The starting design is an antibody Fv against a bacterial XRE family transcriptional regulator. All structures and outcomes here come from computation, not from experiment.

Target: MPTSKRPASDARKVFGIRLREARWERDLTLEDVAEKADMNWSYIAQVERGERNVSIDNLAALADAVDMALPDLLQPLPAGTDDQKTQAVSKKKKQTNG

Starting design: VH: EVQLVESGGGLVQPGGSLRLSCAASGYISSYGITHWVRQAPGKGLEWIGGILTGSGKTIFSPKFKGRFTISADTSKNTAYLQMNSLRAEDTAVYYCAREDFYDDSIYWGQGTLVTVSS VL: DIQMTQSPSSLSASVGDRVTITCRASSSSVSFEVHWYQQKPGKAPKLLIYSDDSLQSGVPSRFSGSRSGTDFTLTISSLQPEDFATYYCQQSNDPSSPWTFGQGTKVEIK

Modelled complex:
Amino acid sequence: MPTSKRPASDARKVFGIRLREARWERDLTLEDVAEKADMNWSYIAQVERGERNVSIDNLAALADAVDMALPDLLQPLPAGTDDQKTQAVSKKKKQTNG
Amino acid sequence: EVQLVESGGGLVQPGGSLRLSCAASGYISSYGITHWVRQAPGKGLEWIGGILTGSGKTIFSPKFKGRFTISADTSKNTAYLQMNSLRAEDTAVYYCAREDFYDDSIYWGQGTLVTVSS
Amino acid sequence: DIQMTQSPSSLSASVGDRVTITCRASSSSVSFEVHWYQQKPGKAPKLLIYSDDSLQSGVPSRFSGSRSGTDFTLTISSLQPEDFATYYCQQSNDPSSPWTFGQGTKVEIK
Repeated sequence: MPTSKRPASDARKVFGIRLREARWERDLTLEDVAEKADMNWSYIAQVERGERNVSIDNLAALADAVDMALPDLLQPLPAGTDDQKTQAVSKKKKQTNG
Repeated sequence: EVQLVESGGGLVQPGGSLRLSCAASGYISSYGITHWVRQAPGKGLEWIGGILTGSGKTIFSPKFKGRFTISADTSKNTAYLQMNSLRAEDTAVYYCAREDFYDDSIYWGQGTLVTVSS
Repeated sequence: DIQMTQSPSSLSASVGDRVTITCRASSSSVSFEVHWYQQKPGKAPKLLIYSDDSLQSGVPSRFSGSRSGTDFTLTISSLQPEDFATYYCQQSNDPSSPWTFGQGTKVEIK
């Protein structure tokens, strides 16, 4: 069973970005989310920057606080023209043409 | 490295309109806020508004709503500031700044001068 | 919404002096972080300190930031000739008014 090497957790960054976007879209302050999730606002700011290893229970509480399903906040970031990893993946697709 | 380049500044008559562009290049994510900030000659920095890159939601300083609008074209990595009914008091250098959620950096352009004069 | 009141508006100091610039936020009820910028004539603002007290890469360690409640401070421990500039504080992280700048502090060398 191949286990690919994982970089330092991309999931923290994905969740942080999507949480911050969801919060901004809903005009919620960090204090608003903190009250709903029973957390400190400074901790949530760090979570949004991907700086914390967050337990699954805390991820669920944050998702509830912004009225989102947890899976939606964990969806992979889509490939963009400004993503260097997207360019590398495109070159790998040429290698597999067979 | 990320670079932001403002363009579209120049001389315009009072009552006129002008559209500024902020083009981003380099390794830049699609996640963040593009802000517009201006600085009148000899004065401080004044935030105008911003646009959330993902959804296109805009937020404005109350001073500027109604005359200025912000939009973006994600396919060109470009944000726009549309300025209408310009007045002499709108004479300033206009900066764009990109708050990037992926790397948590703030990138600034060089500014573009708008002069509103008869 | 949140206003940042920066003081002093200007100051004169000598090379080697310790310089302190203060910003005060108008509200304590909103979570926010403060950034500090240096701006020289004809140039874009340059980020010095982010998130209250974090030093930006490439910025000399003589610059530091601190927070006490709604009072935020930028300190230059030993003023150098290249530090002659205008400095701005900026609150960040309020979705209803994401960025608010202080009015600036001009640092002049005696």

Numbering is sequential along each chain, and residues without a VH or VL label belong to the target.

The Fv sits mainly on the target helix carrying I17, R20, E21 and W24. From CDR-H3, VH F101 lies against R20 and E21, VH Y102 covers K13, I17 and L77, and VH D104 forms salt bridges with K13 and R20. VH I33, VH I59, VL P95 and VL P98 gather around W24. CDR-H2 makes polar contacts with E25 and D27, while CDR-L1 reaches W41 and R49.

## Step 1: VH 101

VH F101E is predicted to be strongly deleterious. The phenylalanine rested on R20 and E21, whereas the glutamate variant cannot be placed on the target with confidence. Losing the ring and bringing a negative charge near E21 are both plausible causes.

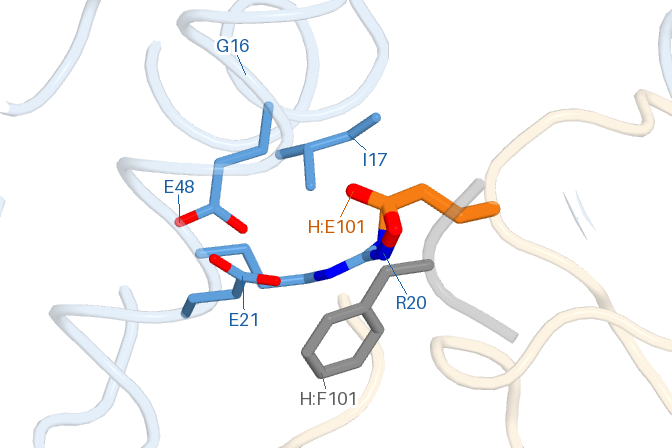
VH F101E with target I17, R20 and E21, showing the old side chain in gray, the new one in orange and target residues in blue. Each close-up shows one of several predicted models, with close polar atoms joined by dashes; some don't hold up in repeat predictions, and the text doesn't count them.

## Step 2: VH 29, 30 and 101

VH S29K + S30G + F101Q gives a far poorer predicted binder. Again, no reliable pose emerges. Neither serine had a stable contact, so suspicion falls on the missing ring at VH 101, this time without added negative charge. The CDR-H1 mutations could also contribute.

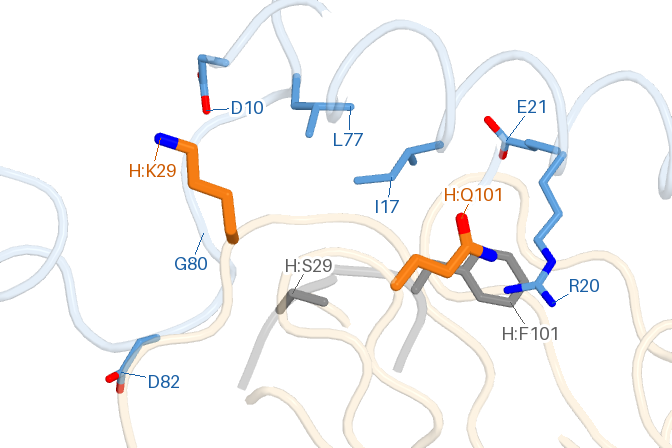
VH F101Q and S29K with target I17, R20, E21 and L77.

## Step 3: VH 31

VH Y31H is predicted to be beneficial and becomes the baseline. Histidine keeps the tyrosine's packing on I17, L77 and P78 and adds a hydrogen bond to E21. VH F101 also gains contact with I17 and a backbone hydrogen bond to K13. The smaller, polar ring seems to suit a spot where a hydrophobic patch meets a carboxylate.

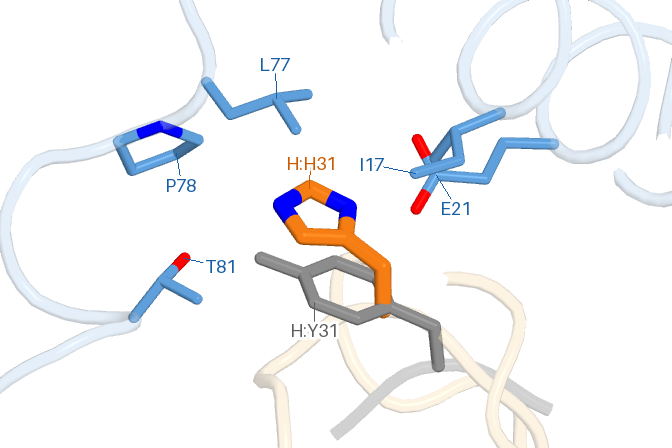
VH Y31H with target I17, E21, L77 and P78.

## Step 4: VH 55 and 57, VL 98

The calculation strongly disfavors VH S55R + VH K57I + VL P98Y. Arginine forms salt bridges with E21 and E25 but sits near the like-charged R18. Isoleucine gives up the lysine's salt bridge to D27 and hydrogen bond to the E25 backbone, and tyrosine loses the proline's hold on W24. New contacts elsewhere with W24 and D27 apparently cannot compensate.

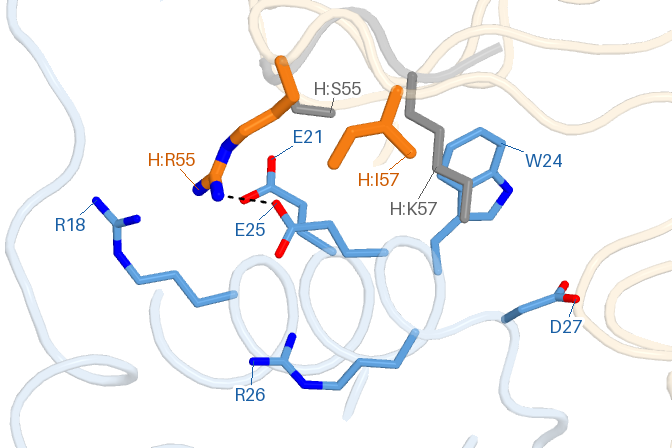
VH K57I and S55R with target R18, E21, E25 and D27.

## Step 5: VH 102, VL 93 and 95

VH Y102Q + VL N93W + VL P95V is predicted to be harmful. Glutamine keeps the backbone hydrogen bond to K13 but no longer reaches L77. In CDR-L3, tryptophan contacts T29 instead of L30, and valine loses W24 and L28. The pose shifts, perhaps because packing thins in two places at once.

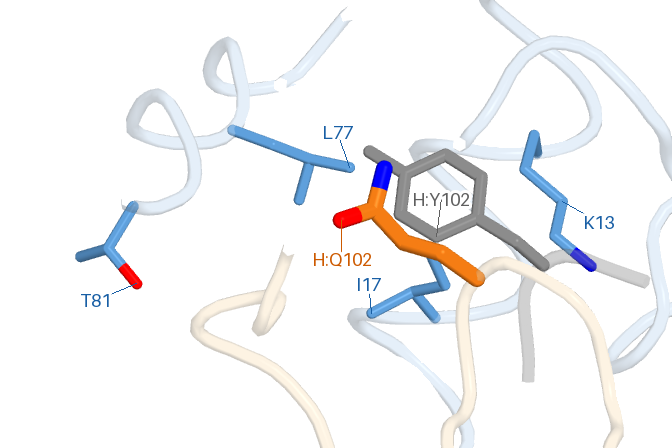
VH Y102Q with target K13, I17 and L77.

## Step 6: VH 55 and 101, VL 94

With VH S55A + VH F101Y + VL D94S, the design is a poorer predicted binder. Tyrosine reproduces the phenylalanine's contacts, and VL 94 still only grazes T29. Alanine, however, cannot hydrogen-bond to E25, and VH K57 loses its bonds to the E25 backbone and D27. The weakened CDR-H2 network is the likeliest explanation.

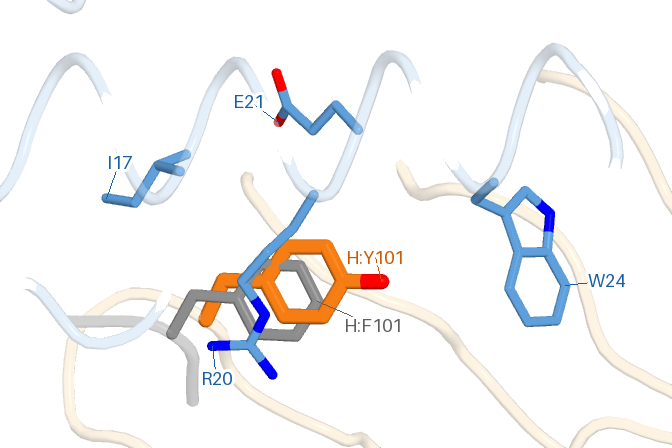
VH F101Y with target I17, R20, E21 and W24.

## Step 7: VH 54 and 104, VL 30

VH G54N + VH D104N + VL V30I is favored by the calculation, and all three mutations carry forward. VH 104 trades its salt bridges with K13 and R20 for a hydrogen bond to the R49 backbone, which an amide can donate. VH N54 only brushes E21, VL 30 loses its faint touch on W41, and VH F101 drops its bond to K13. These contacts do not readily explain the gain.

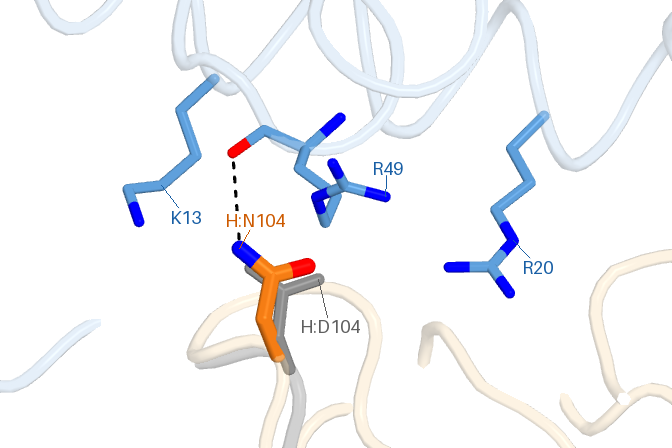
VH D104N with target K13, R20 and R49.

## Step 8: VH 33, VL 33 and 95

The predicted effect of VH I33K + VL E33Q + VL P95G is deleterious. Lysine still contacts W24 but brings a charge into its nonpolar surroundings. Glutamine reduces the R49 salt bridge to a hydrogen bond, and glycine barely reaches the surface that proline covered. VH I59 and VL P98 also leave W24, suggesting that the cluster around it loosens.

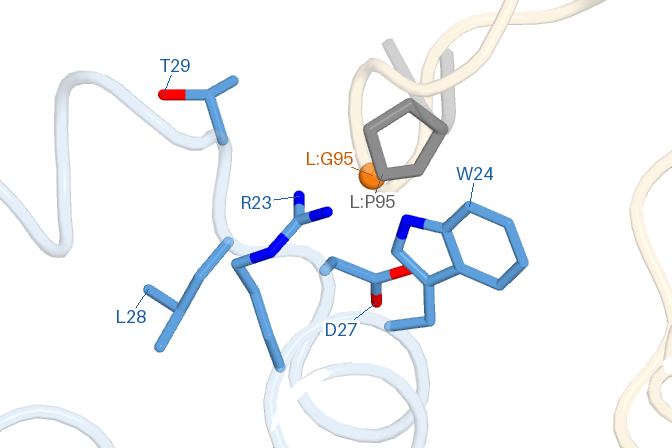
VL P95G with target R23, W24, L28 and T29.

## Step 9: VH 31 and 55, VL 32

VH H31L + VH S55H + VL F32W is predicted to be neutral, so the baseline stays. Leucine packs on I17, L77 and P78 without the hydrogen bond to E21. VH 55 swaps its bond to E25 for packing on E21, and VL 32 remains marginal to W41. New packing may offset the lost bonds, neither of which looks indispensable.

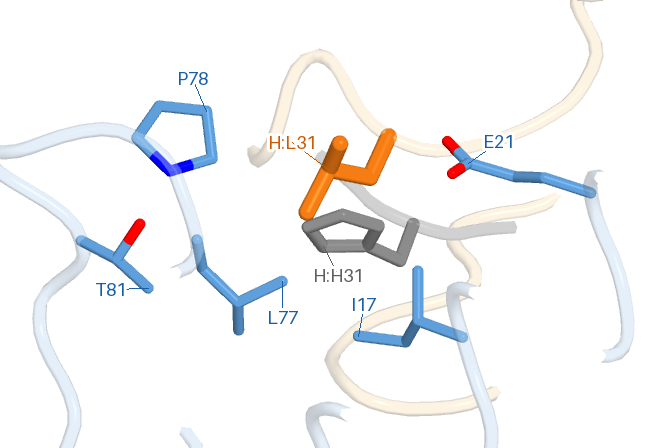
VH H31L with target I17, E21, L77 and P78.

## Step 10: VH 27 and 102, VL 31

The calculation disfavors VH Y27F + VH Y102P + VL S31R. Phenylalanine picks up K85 and arginine forms a salt bridge with E31, but proline retains only I17, losing K13, L77 and D82. Proline lacks both the tyrosine's reach and a backbone NH, which probably outweighs the peripheral gains.

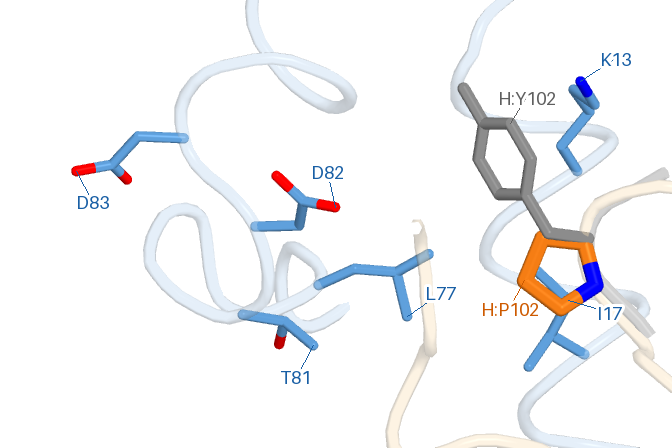
VH Y102P with target K13, I17, L77 and D82.

## Step 11: VH 101 and 102, VL 31

VH F101I + VH Y102W + VL S31K yields a much poorer predicted binder. Isoleucine keeps I17 but loses R20 and E21. Tryptophan leaves I17 and L77 for D10 and K85 and loses the backbone bond to K13. Lysine adds contact with E31, but the pose shifts and VH I59 comes off W24. Aromatic character alone seems insufficient at VH 102.

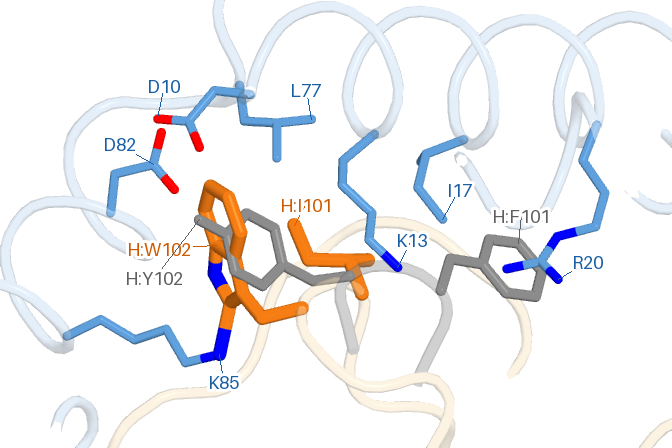
VH Y102W and F101I with target D10, K13, I17, R20, L77 and K85.

## Step 12: VH 26, 30 and 55

VH G26Y + S30I + S55T is predicted to be harmless, with no clear gain, and is not kept. VH 26 and VH 30 make no lasting contact before or after. Threonine preserves the hydroxyl and its hydrogen bond to E25 while adding some packing there.

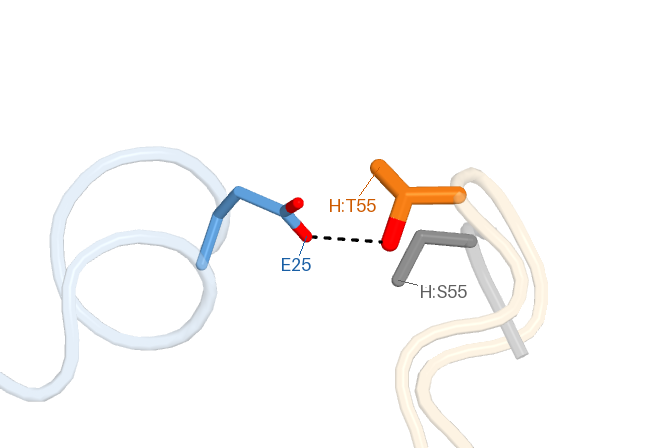
VH S55T with target E25.

## Step 13: VH 31 and 101, VL 94

VH H31S + VH F101W + VL D94N is predicted to be helpful, making this the new baseline. Serine keeps I17 and the hydrogen bond to E21 while releasing L77. The larger indole at VH 101 gives up I17 and spans R20, E21 and W24. VL N94 remains marginal, but neighboring VL N93 gains a hydrogen bond to W24. Fuller coverage of W24 may explain the gain, though no mutation is isolated.

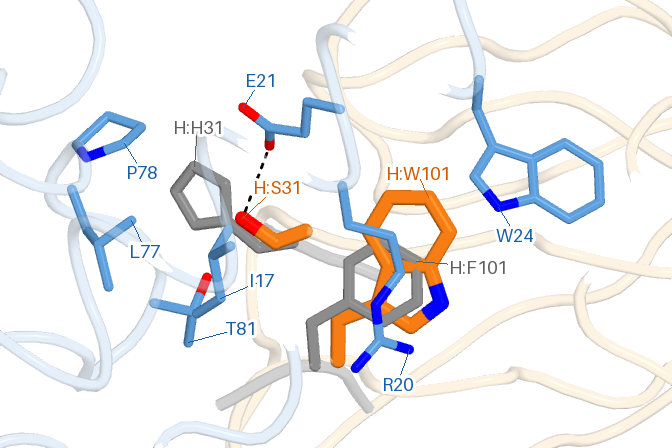
VH F101W and H31S with target I17, R20, E21, W24 and L77.

## Step 14: VH 30, VL 93 and 95

Predicted binding is poorer with VH S30R + VL N93D + VL P95I. Arginine adds a hydrogen bond to the A79 backbone, and aspartate forms a salt bridge with R23 but drops the bond to W24. Isoleucine contacts T29 in place of W24, D27 and L28, and VH S31 loses its bond to E21. The retreat from W24 is a likely cost.

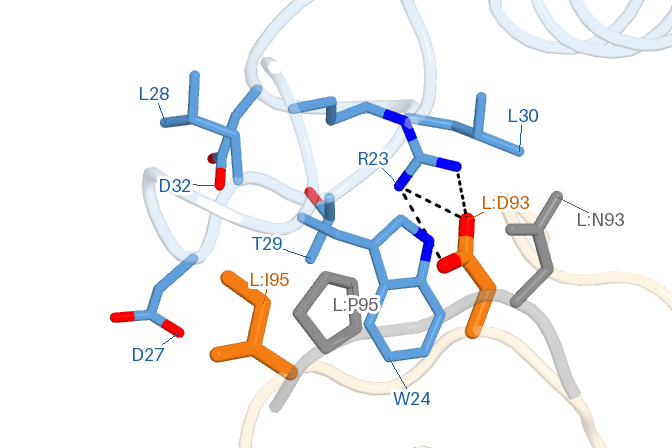
VL N93D and P95I with target R23, W24, D27, L28 and T29.

## Step 15: VH 52, 101 and 102

VH L52F + W101F + Y102P is strongly disfavored by the calculation. VH 52 stays on W24, but VH 101 withdraws from it, and proline again keeps only I17. The pose shifts, and VH K57 loses its contacts with E25. Since phenylalanine at VH 101 served earlier baselines, the proline or crowding at VH 52 is more suspect.

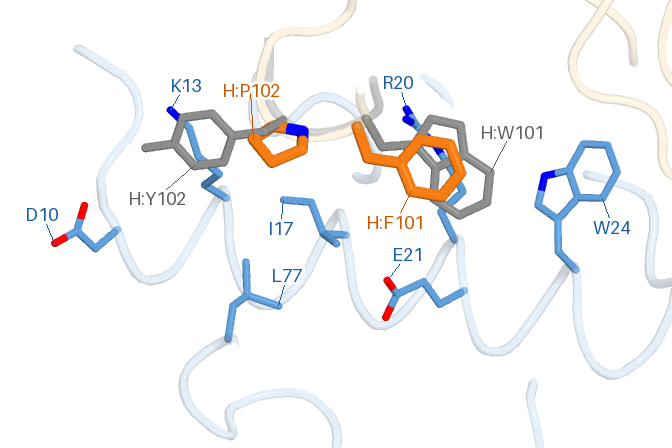
VH Y102P and W101F with target K13, I17, R20, E21, W24 and L77.

## What the target wants

The best design comes from step 13 and is a far better predicted binder than the start, with a confidently modelled interface. It carries VH Y31S + G54N + F101W + D104N and VL V30I + D94N.

Final design: VH: EVQLVESGGGLVQPGGSLRLSCAASGYISSSGITHWVRQAPGKGLEWIGGILTNSGKTIFSPKFKGRFTISADTSKNTAYLQMNSLRAEDTAVYYCAREDWYDNSIYWGQGTLVTVSS VL: DIQMTQSPSSLSASVGDRVTITCRASSSSISFEVHWYQQKPGKAPKLLIYSDDSLQSGVPSRFSGSRSGTDFTLTISSLQPEDFATYYCQQSNNPSSPWTFGQGTKVEIK

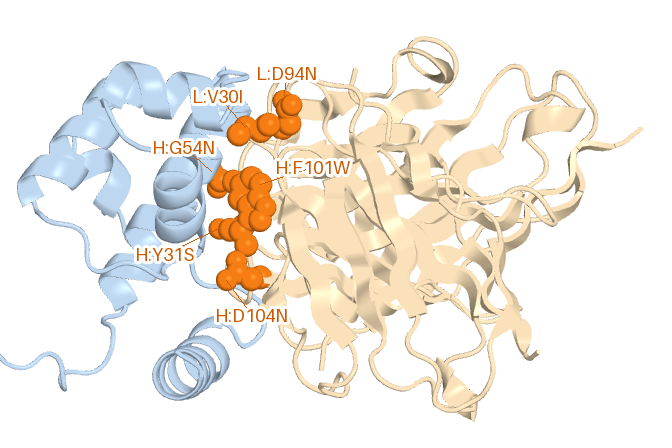
The final complex, with the target in pale blue, the binder in pale orange and side chains that differ from the start as orange spheres.

Most mutations were tested in groups, so individual preferences are inferences. The predictions favor an aromatic residue at VH 101 over R20 and E21, with tryptophan also reaching W24, and tyrosine at VH 102 across K13, I17 and L77. W24 is best surrounded by nonpolar side chains at VH 33, 52 and 59 and prolines at VL 95 and 98.

Around that core, they favor serine or histidine at VH 31 for E21, a small hydroxyl at VH 55 for E25, lysine at VH 57 for D27, and glutamate at VL 33 for R49. Neutral asparagine suits VH 104 and VL 93.

The changes to avoid, by these predictions, are removing the ring at VH 101, replacing VH Y102 or VL P95, and trading away contacts around W24 for extra salt bridges at the rim.